User: The target is 7,8-dihydroneopterin aldolase from Verrucomicrobiaceae. Where does this 91-residue minibinder sit on it?

Target: MESLHQIEIRRLKVSCHIGVPEEERALPQQLRVTVKLTSATPFEAMGDEISRTLDYAALASAIQDLSSARPRRLIETLAADVADLVLESPVVKSVEVTVEKHILPDTECVAVHLRRGR

Starting binder: MSERQRLQLELVRRYYGSPTERQARERLNEIMQERGWELDFAKYSVEQHIAAVRWFRRMYSGNPEVRYLADRQLEILEKIDREMRRREGRQ

Here is the predicted structure of the unmutated complex.
Amino acid sequence: MESLHQIEIRRLKVSCHIGVPEEERALPQQLRVTVKLTSATPFEAMGDEISRTLDYAALASAIQDLSSARPRRLIETLAADVADLVLESPVVKSVEVTVEKHILPDTECVAVHLRRGR
Amino acid sequence: MSERQRLQLELVRRYYGSPTERQARERLNEIMQERGWELDFAKYSVEQHIAAVRWFRRMYSGNPEVRYLADRQLEILEKIDREMRRREGRQ
């Protein structure tokens, strides 16, 4: 059985003007983005070198910039945009993206989940 | 900081002069921020705040505290918005 080498950025705080009604999009909402990616390179083959793995600090920053760069109606759209961004890195074999939105009453959050491979 | 944003912050300070009014605004902000809103008169316009509070009031209309606080904040925010428009017309 092959081992699975995964990196997770858990519940990253992002800012996005999001929502179908224009009044909802007027101010940004803080969303939470989780990225769980499978590395094409086994951890033991990385030689303790940052250049051989995903730079997750740079990725986290890029996800935050992507989120604030334009308004969106749907959190599904943000999830797809984040998945596209993560898959630009050749070390990423597959990715799972979760986006949480907290504005709906009587629930802790509404979340969408997206899994995509190469 | 823009002249418009300086005026906005001046008017927010003036129209929220009462400690009771400031406390009510802070309570609504806490509720809205808990649900994910970013509220900042230094970054976003009074018009954007009005839109967000109106939407929040409708979405949370089953909560009497939200109804009360939102109605109070909208009354003040709309006064600020009218005063900003009046002063901008002087230019």

Expert: The site has two parts. One runs from target Ser15 to Gln30 and includes acidic Glu23 and Glu24 and hydrophobic Leu27. The other is a target loop from His102 to Glu108. The binder meets them with helix 2, helix 3 and the loop between. All structures and outcomes here come from computation, with nothing measured in an experiment. Each round is compared with the baseline, the best design so far.

User: Is E38G predicted to strengthen or weaken binding?

Expert: Neither; predicted binding stays about the same, and the baseline stands. In the binder's loop, Glu38 hydrogen-bonds to target Ser15 and the Pro28 backbone and rests against Pro28 and Gln30. Glycine only grazes target Leu27, which binder Gln48 and His49 stop touching. The contacts don't explain why these losses cost so little.

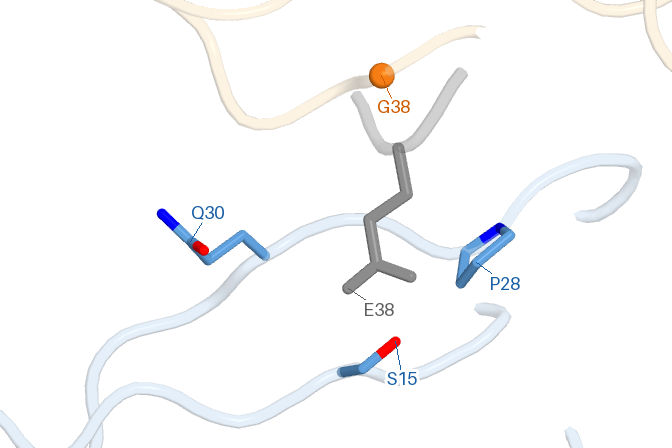
E38G beside target Ser15, Pro28 and Gln30, with the old side chain gray, the new residue orange and target residues blue. Dashes in these pictures mark polar contacts in a single prediction; the text counts only contacts that most of the models share.

User: With H49L, would you call the result a stronger or weaker binder?

Expert: Neither; it is computed to be comparable, so His49 stays. This helix 3 histidine lies against target Leu27, which leucine hardly reaches. Binder Glu38 loses its bonds to target Ser15 and Pro28, while binder Arg35 and Trp37 gain hydrogen bonds to the target backbone. The changes may offset each other.

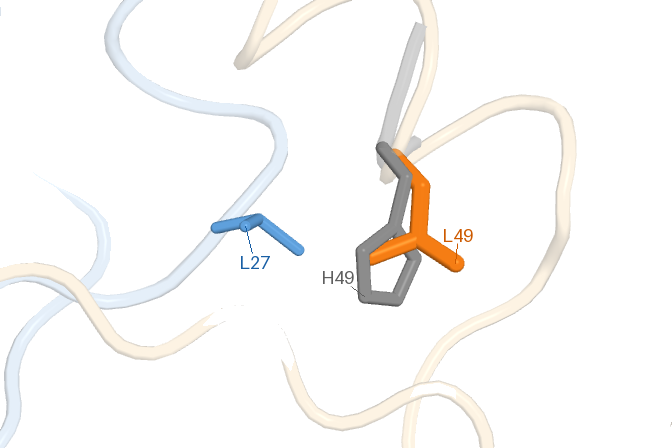
H49L with target Leu27.

User: Would Q48W bind more weakly than the baseline, or more strongly?

Expert: More weakly, the prediction says, so it is dropped. Gln48, on helix 3, touches target Ala26 and Leu27 and hydrogen-bonds to the Ala26 backbone. Tryptophan adds contact with target His17 but loses that bond, and binder Phe56 and Met59 come away from target Ile103 and Pro105. The bulky ring may shift the helix.

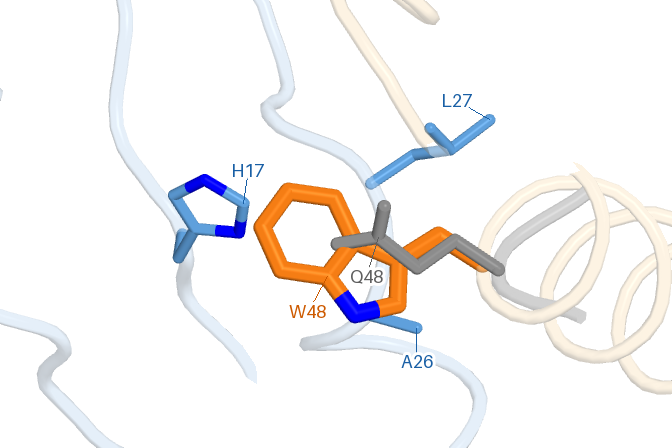
Q48W near target His17, Ala26 and Leu27.

User: Is A52L predicted to strengthen binding or weaken it?

Expert: It is predicted to weaken it greatly, and Ala52 remains. Both side chains meet target Leu27 from helix 3, and the only contact lost is between binder Gln48 and target Ala26. That hardly explains so large a drop, but alanine may fill a space too tight for leucine.

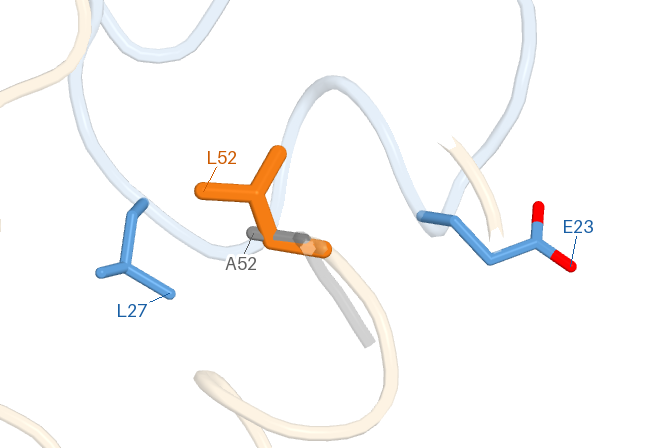
A52L alongside target Glu23 and Leu27.

User: Would E38D with A51T make a stronger or weaker binder?

Expert: A far weaker one, as modelled, so neither edit is kept. In the baseline, binder Glu38 bonds to target Ser15 and Pro28, and Ala51 on helix 3 sits against target Glu23. The variant cannot be placed reliably, so its contacts are unknown. The tolerance of glycine at 38 casts suspicion on threonine, which is branched and less suited to helices, but the edits aren't separated.

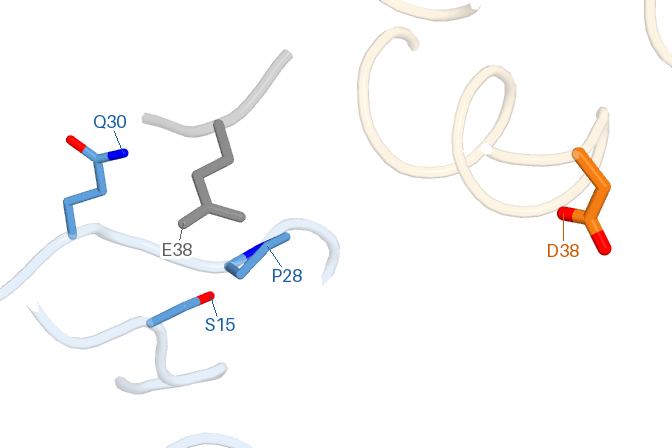
E38D, with the variant overlaid on the earlier design's pose, near target Ser15, Pro28 and Gln30.

User: Would R35D with R54K bind more weakly or more strongly?

Expert: More weakly, by prediction, and the baseline holds. From helix 2, Arg35 hydrogen-bonds to the backbone of target His102, Leu104 and Thr107. Aspartate cannot donate such bonds and just leans on His102, while other binder contacts with target Ile103 and Pro105 disappear. Position 54, on helix 3, only brushes target Glu23 either way, so R35D is the likelier cause, though it isn't isolated.

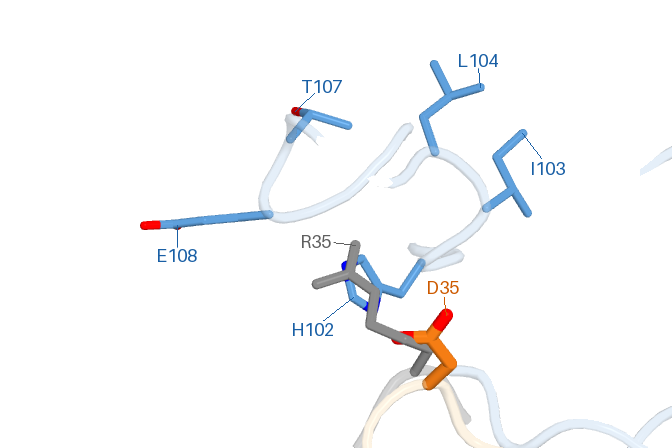
R35D with target His102, Ile103, Leu104, Thr107 and Glu108.

User: Is W55R expected to strengthen or weaken binding?

Expert: It is expected to weaken it severely, and is discarded. Trp55 on helix 3 spans both parts of the site, covering target Pro21, Glu23, Glu24 and Ile103. With arginine, no dependable bound arrangement emerges. Despite the acids nearby, a flexible positive side chain apparently cannot replace a broad ring.

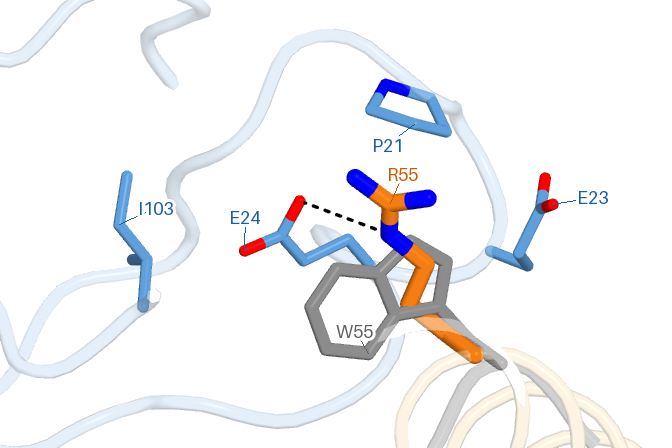
W55R among target Pro21, Glu23, Glu24 and Ile103.

User: If R35A and Y44I were made, would the binder be stronger or weaker?

Expert: Much weaker in the prediction, so both are left behind. Alanine removes the group that bonds to the target's His102 loop, and isoleucine replaces a binder loop ring lying on target Leu27 and Pro28. The variant's position on the target is uncertain, and either edit or both could be responsible.

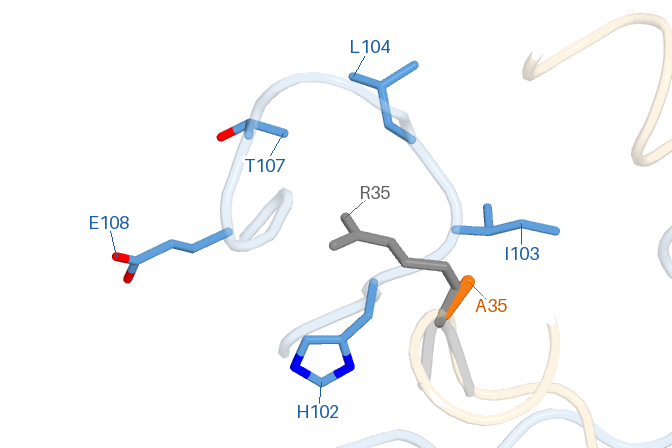
R35A facing target His102, Ile103, Leu104, Thr107 and Glu108.

User: Would E38R bind more weakly than the baseline, or more strongly?

Expert: Probably neither; the predictions are roughly equal, and Glu38 stays. Arginine keeps the backbone-to-backbone bond with target Pro28 but gives up the Ser15 bond and the packing, and binder Gln48 leaves target Leu27. Since both glycine and a reversed charge are tolerated, the glutamate side chain seems to contribute little.

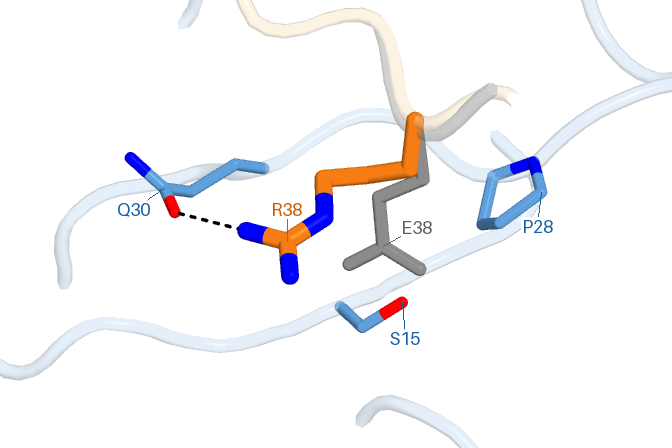
E38R next to target Ser15, Pro28 and Gln30.

User: Are H49N and R58E together predicted to strengthen or weaken binding?

Expert: They are predicted to weaken it, and aren't adopted. On helix 3, Arg58 forms a salt bridge with target Glu23, whereas glutamate finds no lasting partner. Asn49 scarcely meets target Leu27, where histidine rests, and binder Glu38 and Gln48 also lose contacts. Placing like charges together plausibly hurts, although the pair leaves each edit's share open.

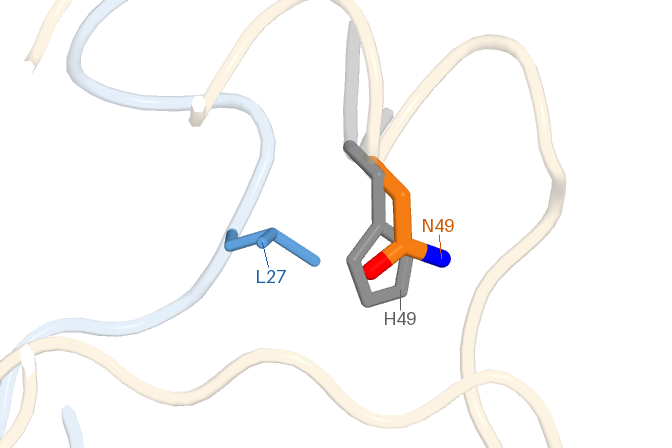
H49N beside target Leu27.

User: Would you call R35Q a stronger or weaker binder?

Expert: Weaker, as computed, so Arg35 stays. Glutamine only skims target His102 and makes none of arginine's bonds to the target backbone. Binder Trp37 and Trp55 also lose target Ile103. This single edit suggests that polarity isn't enough, and that arginine's reach and multiple hydrogen-bond donors matter.

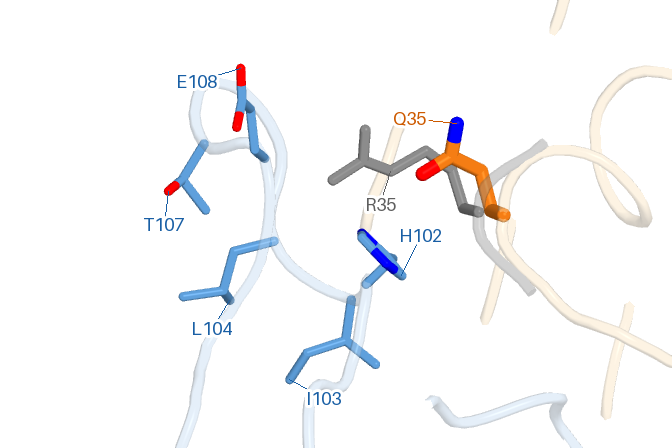
R35Q near target His102, Ile103, Leu104, Thr107 and Glu108.

User: Would W55F bind more weakly or more strongly?

Expert: More strongly, according to the prediction, and it becomes the baseline. Phenylalanine keeps tryptophan's contacts with target Pro21, Glu23 and Glu24, though not Ile103. No new contact accounts for the gain; perhaps the smaller ring simply fits this surface more comfortably.

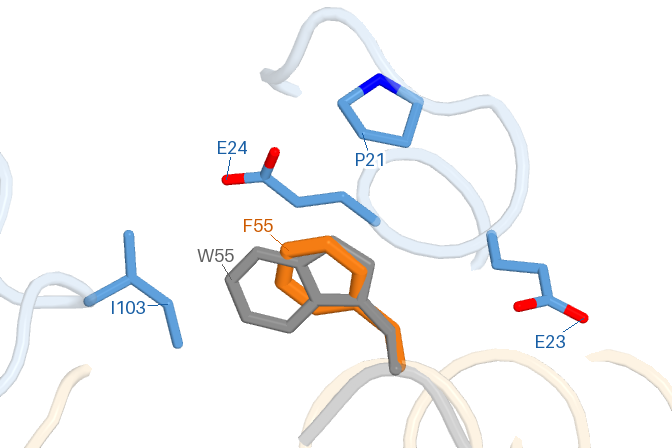
W55F with target Pro21, Glu23, Glu24 and Ile103.

User: Is M59R predicted to strengthen or weaken binding?

Expert: Neither; predicted binding is little changed, and Met59 is retained. Both residues reach from helix 3 to lie against target Pro105. Arginine's long hydrocarbon stem can probably stand in for methionine there.

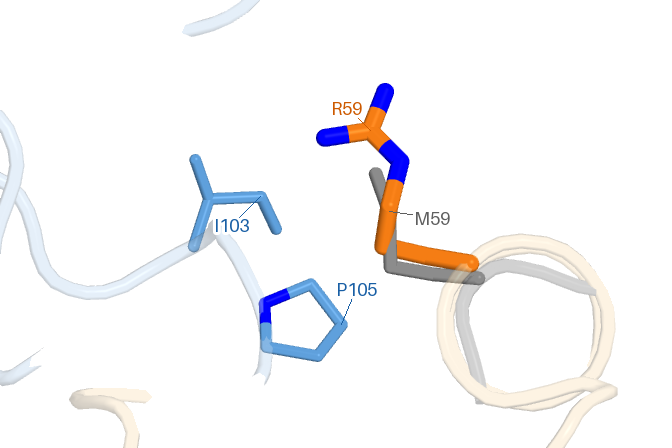
M59R beside target Ile103 and Pro105.

User: Would R35I with F55Y give a stronger or weaker binder?

Expert: A weaker one is predicted, so the baseline is unchanged. Ile35 touches target His102 and Ile103 but lacks arginine's hydrogen bonds. Tyr55 keeps the ring's contacts and adds a hydrogen bond to target Glu24. Losing arginine fits the earlier results, so tyrosine's own effect remains unknown.

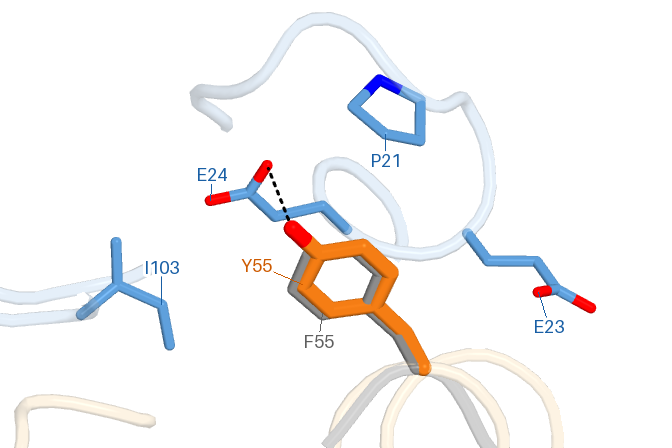
F55Y among target Pro21, Glu23, Glu24 and Ile103.

User: Would R58K with M59I bind more weakly or more strongly?

Expert: Probably neither; modelled binding is roughly equal, and the baseline stays. Lysine preserves the salt bridge to target Glu23, suggesting that either positive residue can serve. Isoleucine trades methionine's contact with target Pro105 for one with Ile103, which binder Phe56 stops touching.

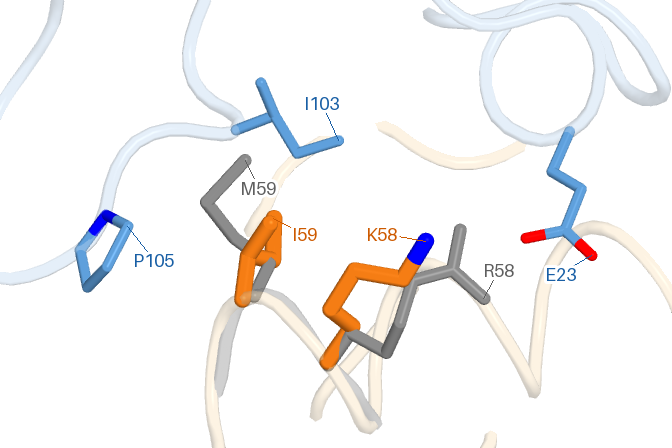
M59I and R58K with target Glu23, Ile103 and Pro105.

User: Is F55N expected to strengthen binding or weaken it?

Expert: It is expected to weaken it, so Phe55 stays. Asparagine still meets target Glu23 and Glu24 but loses Pro21. Binder Met59 moves from target Pro105 to Ile103 and Leu104, and binder Phe56 loses Ile103. A small polar amide probably covers this patch less well than a ring.

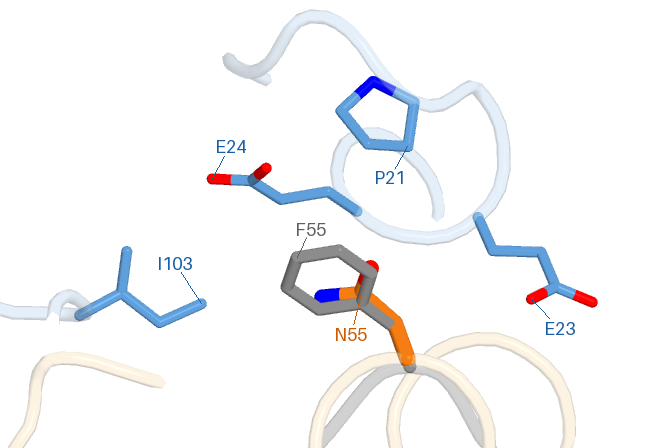
F55N near target Pro21, Glu23, Glu24 and Ile103.

User: If E34R and W37F were made, would the binder be stronger or weaker?

Expert: Stronger, as predicted, and both edits enter the baseline. On helix 2, Glu34 has no stable target contact, and arginine only grazes target His102. In the binder's loop, Phe37 keeps tryptophan's contacts with target Leu27, Gln29 and Ile103 but leaves Glu24. A neater ring fit or more positive charge near an acidic site might help, but neither edit can be credited alone.

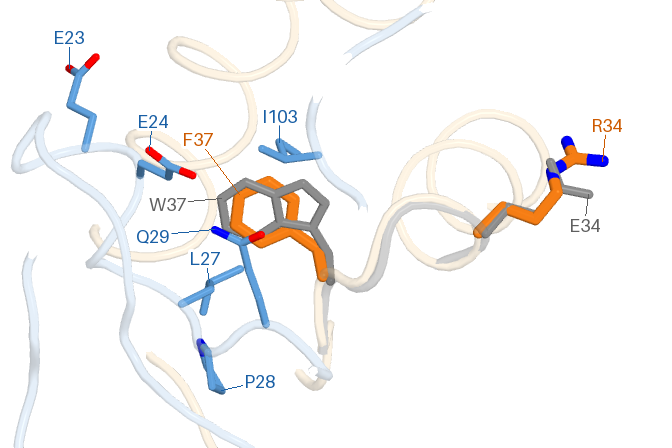
W37F and E34R with target Glu23, Glu24, Leu27, Pro28, Gln29 and Ile103.

User: Would Y60L bind more weakly than the baseline, or more strongly?

Expert: More weakly, the prediction indicates, and Tyr60 is kept. This helix 3 tyrosine rests on target Pro105 and hydrogen-bonds to the Ile103 backbone; leucine keeps only the packing. Binder Arg35 also loses its bonds to target His102 and Thr107, and binder Phe37 leaves target Leu27. Tyrosine may therefore steady neighbouring contacts too.

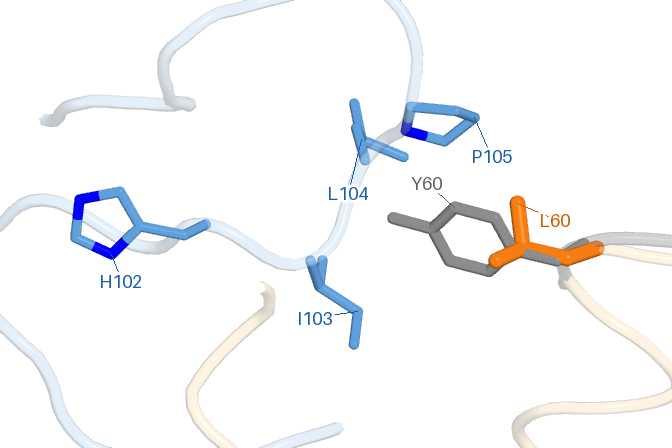
Y60L beside target His102, Ile103, Leu104 and Pro105.

User: Which design comes out best overall?

Expert: The one carrying E34R, W37F and W55F. It is predicted to bind far better than the start, and its interface is modelled with confidence.

Final binder: MSERQRLQLELVRRYYGSPTERQARERLNEIMQRRGFELDFAKYSVEQHIAAVRFFRRMYSGNPEVRYLADRQLEILEKIDREMRRREGRQ

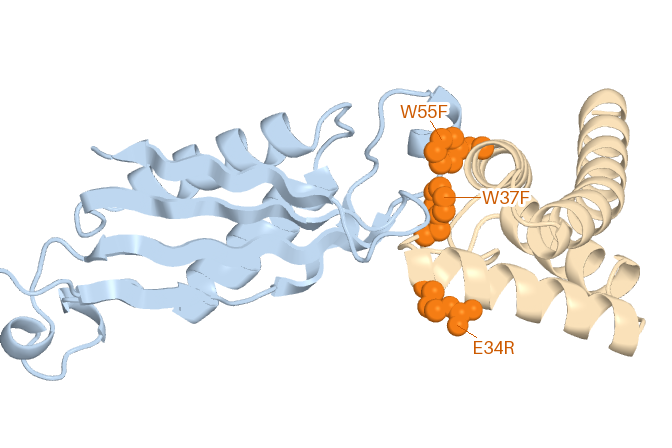
The final complex, with the target pale blue, the binder pale orange and side chains that differ from the start as orange spheres.

User: What does this target want from a binder?

Expert: The predictions favor long hydrogen-bond donors aimed at the backbone of the target loop from His102 to Thr107, supplied by binder Arg35 and Tyr60. Every variant lacking either fares worse.

They also favor a compact aromatic ring at binder position 55, where phenylalanine covers target Pro21, Glu23, Glu24 and, in the final design, Ile103. Binder Phe37 bridges target Leu27 and Ile103, though its benefit is seen only together with Arg34. Arginine or lysine at binder position 58 pairs with target Glu23. Alanine suits binder position 52 and, less certainly, 51, while positions 38, 49 and 59 accept some substitutions without gain.

The predictions argue against added bulk at binder positions 48 and 52, arginine or asparagine at 55, and probably a negative charge at 58. Overall, they favor side chains that fit the available space while preserving the hydrogen bonds to the target's His102 loop.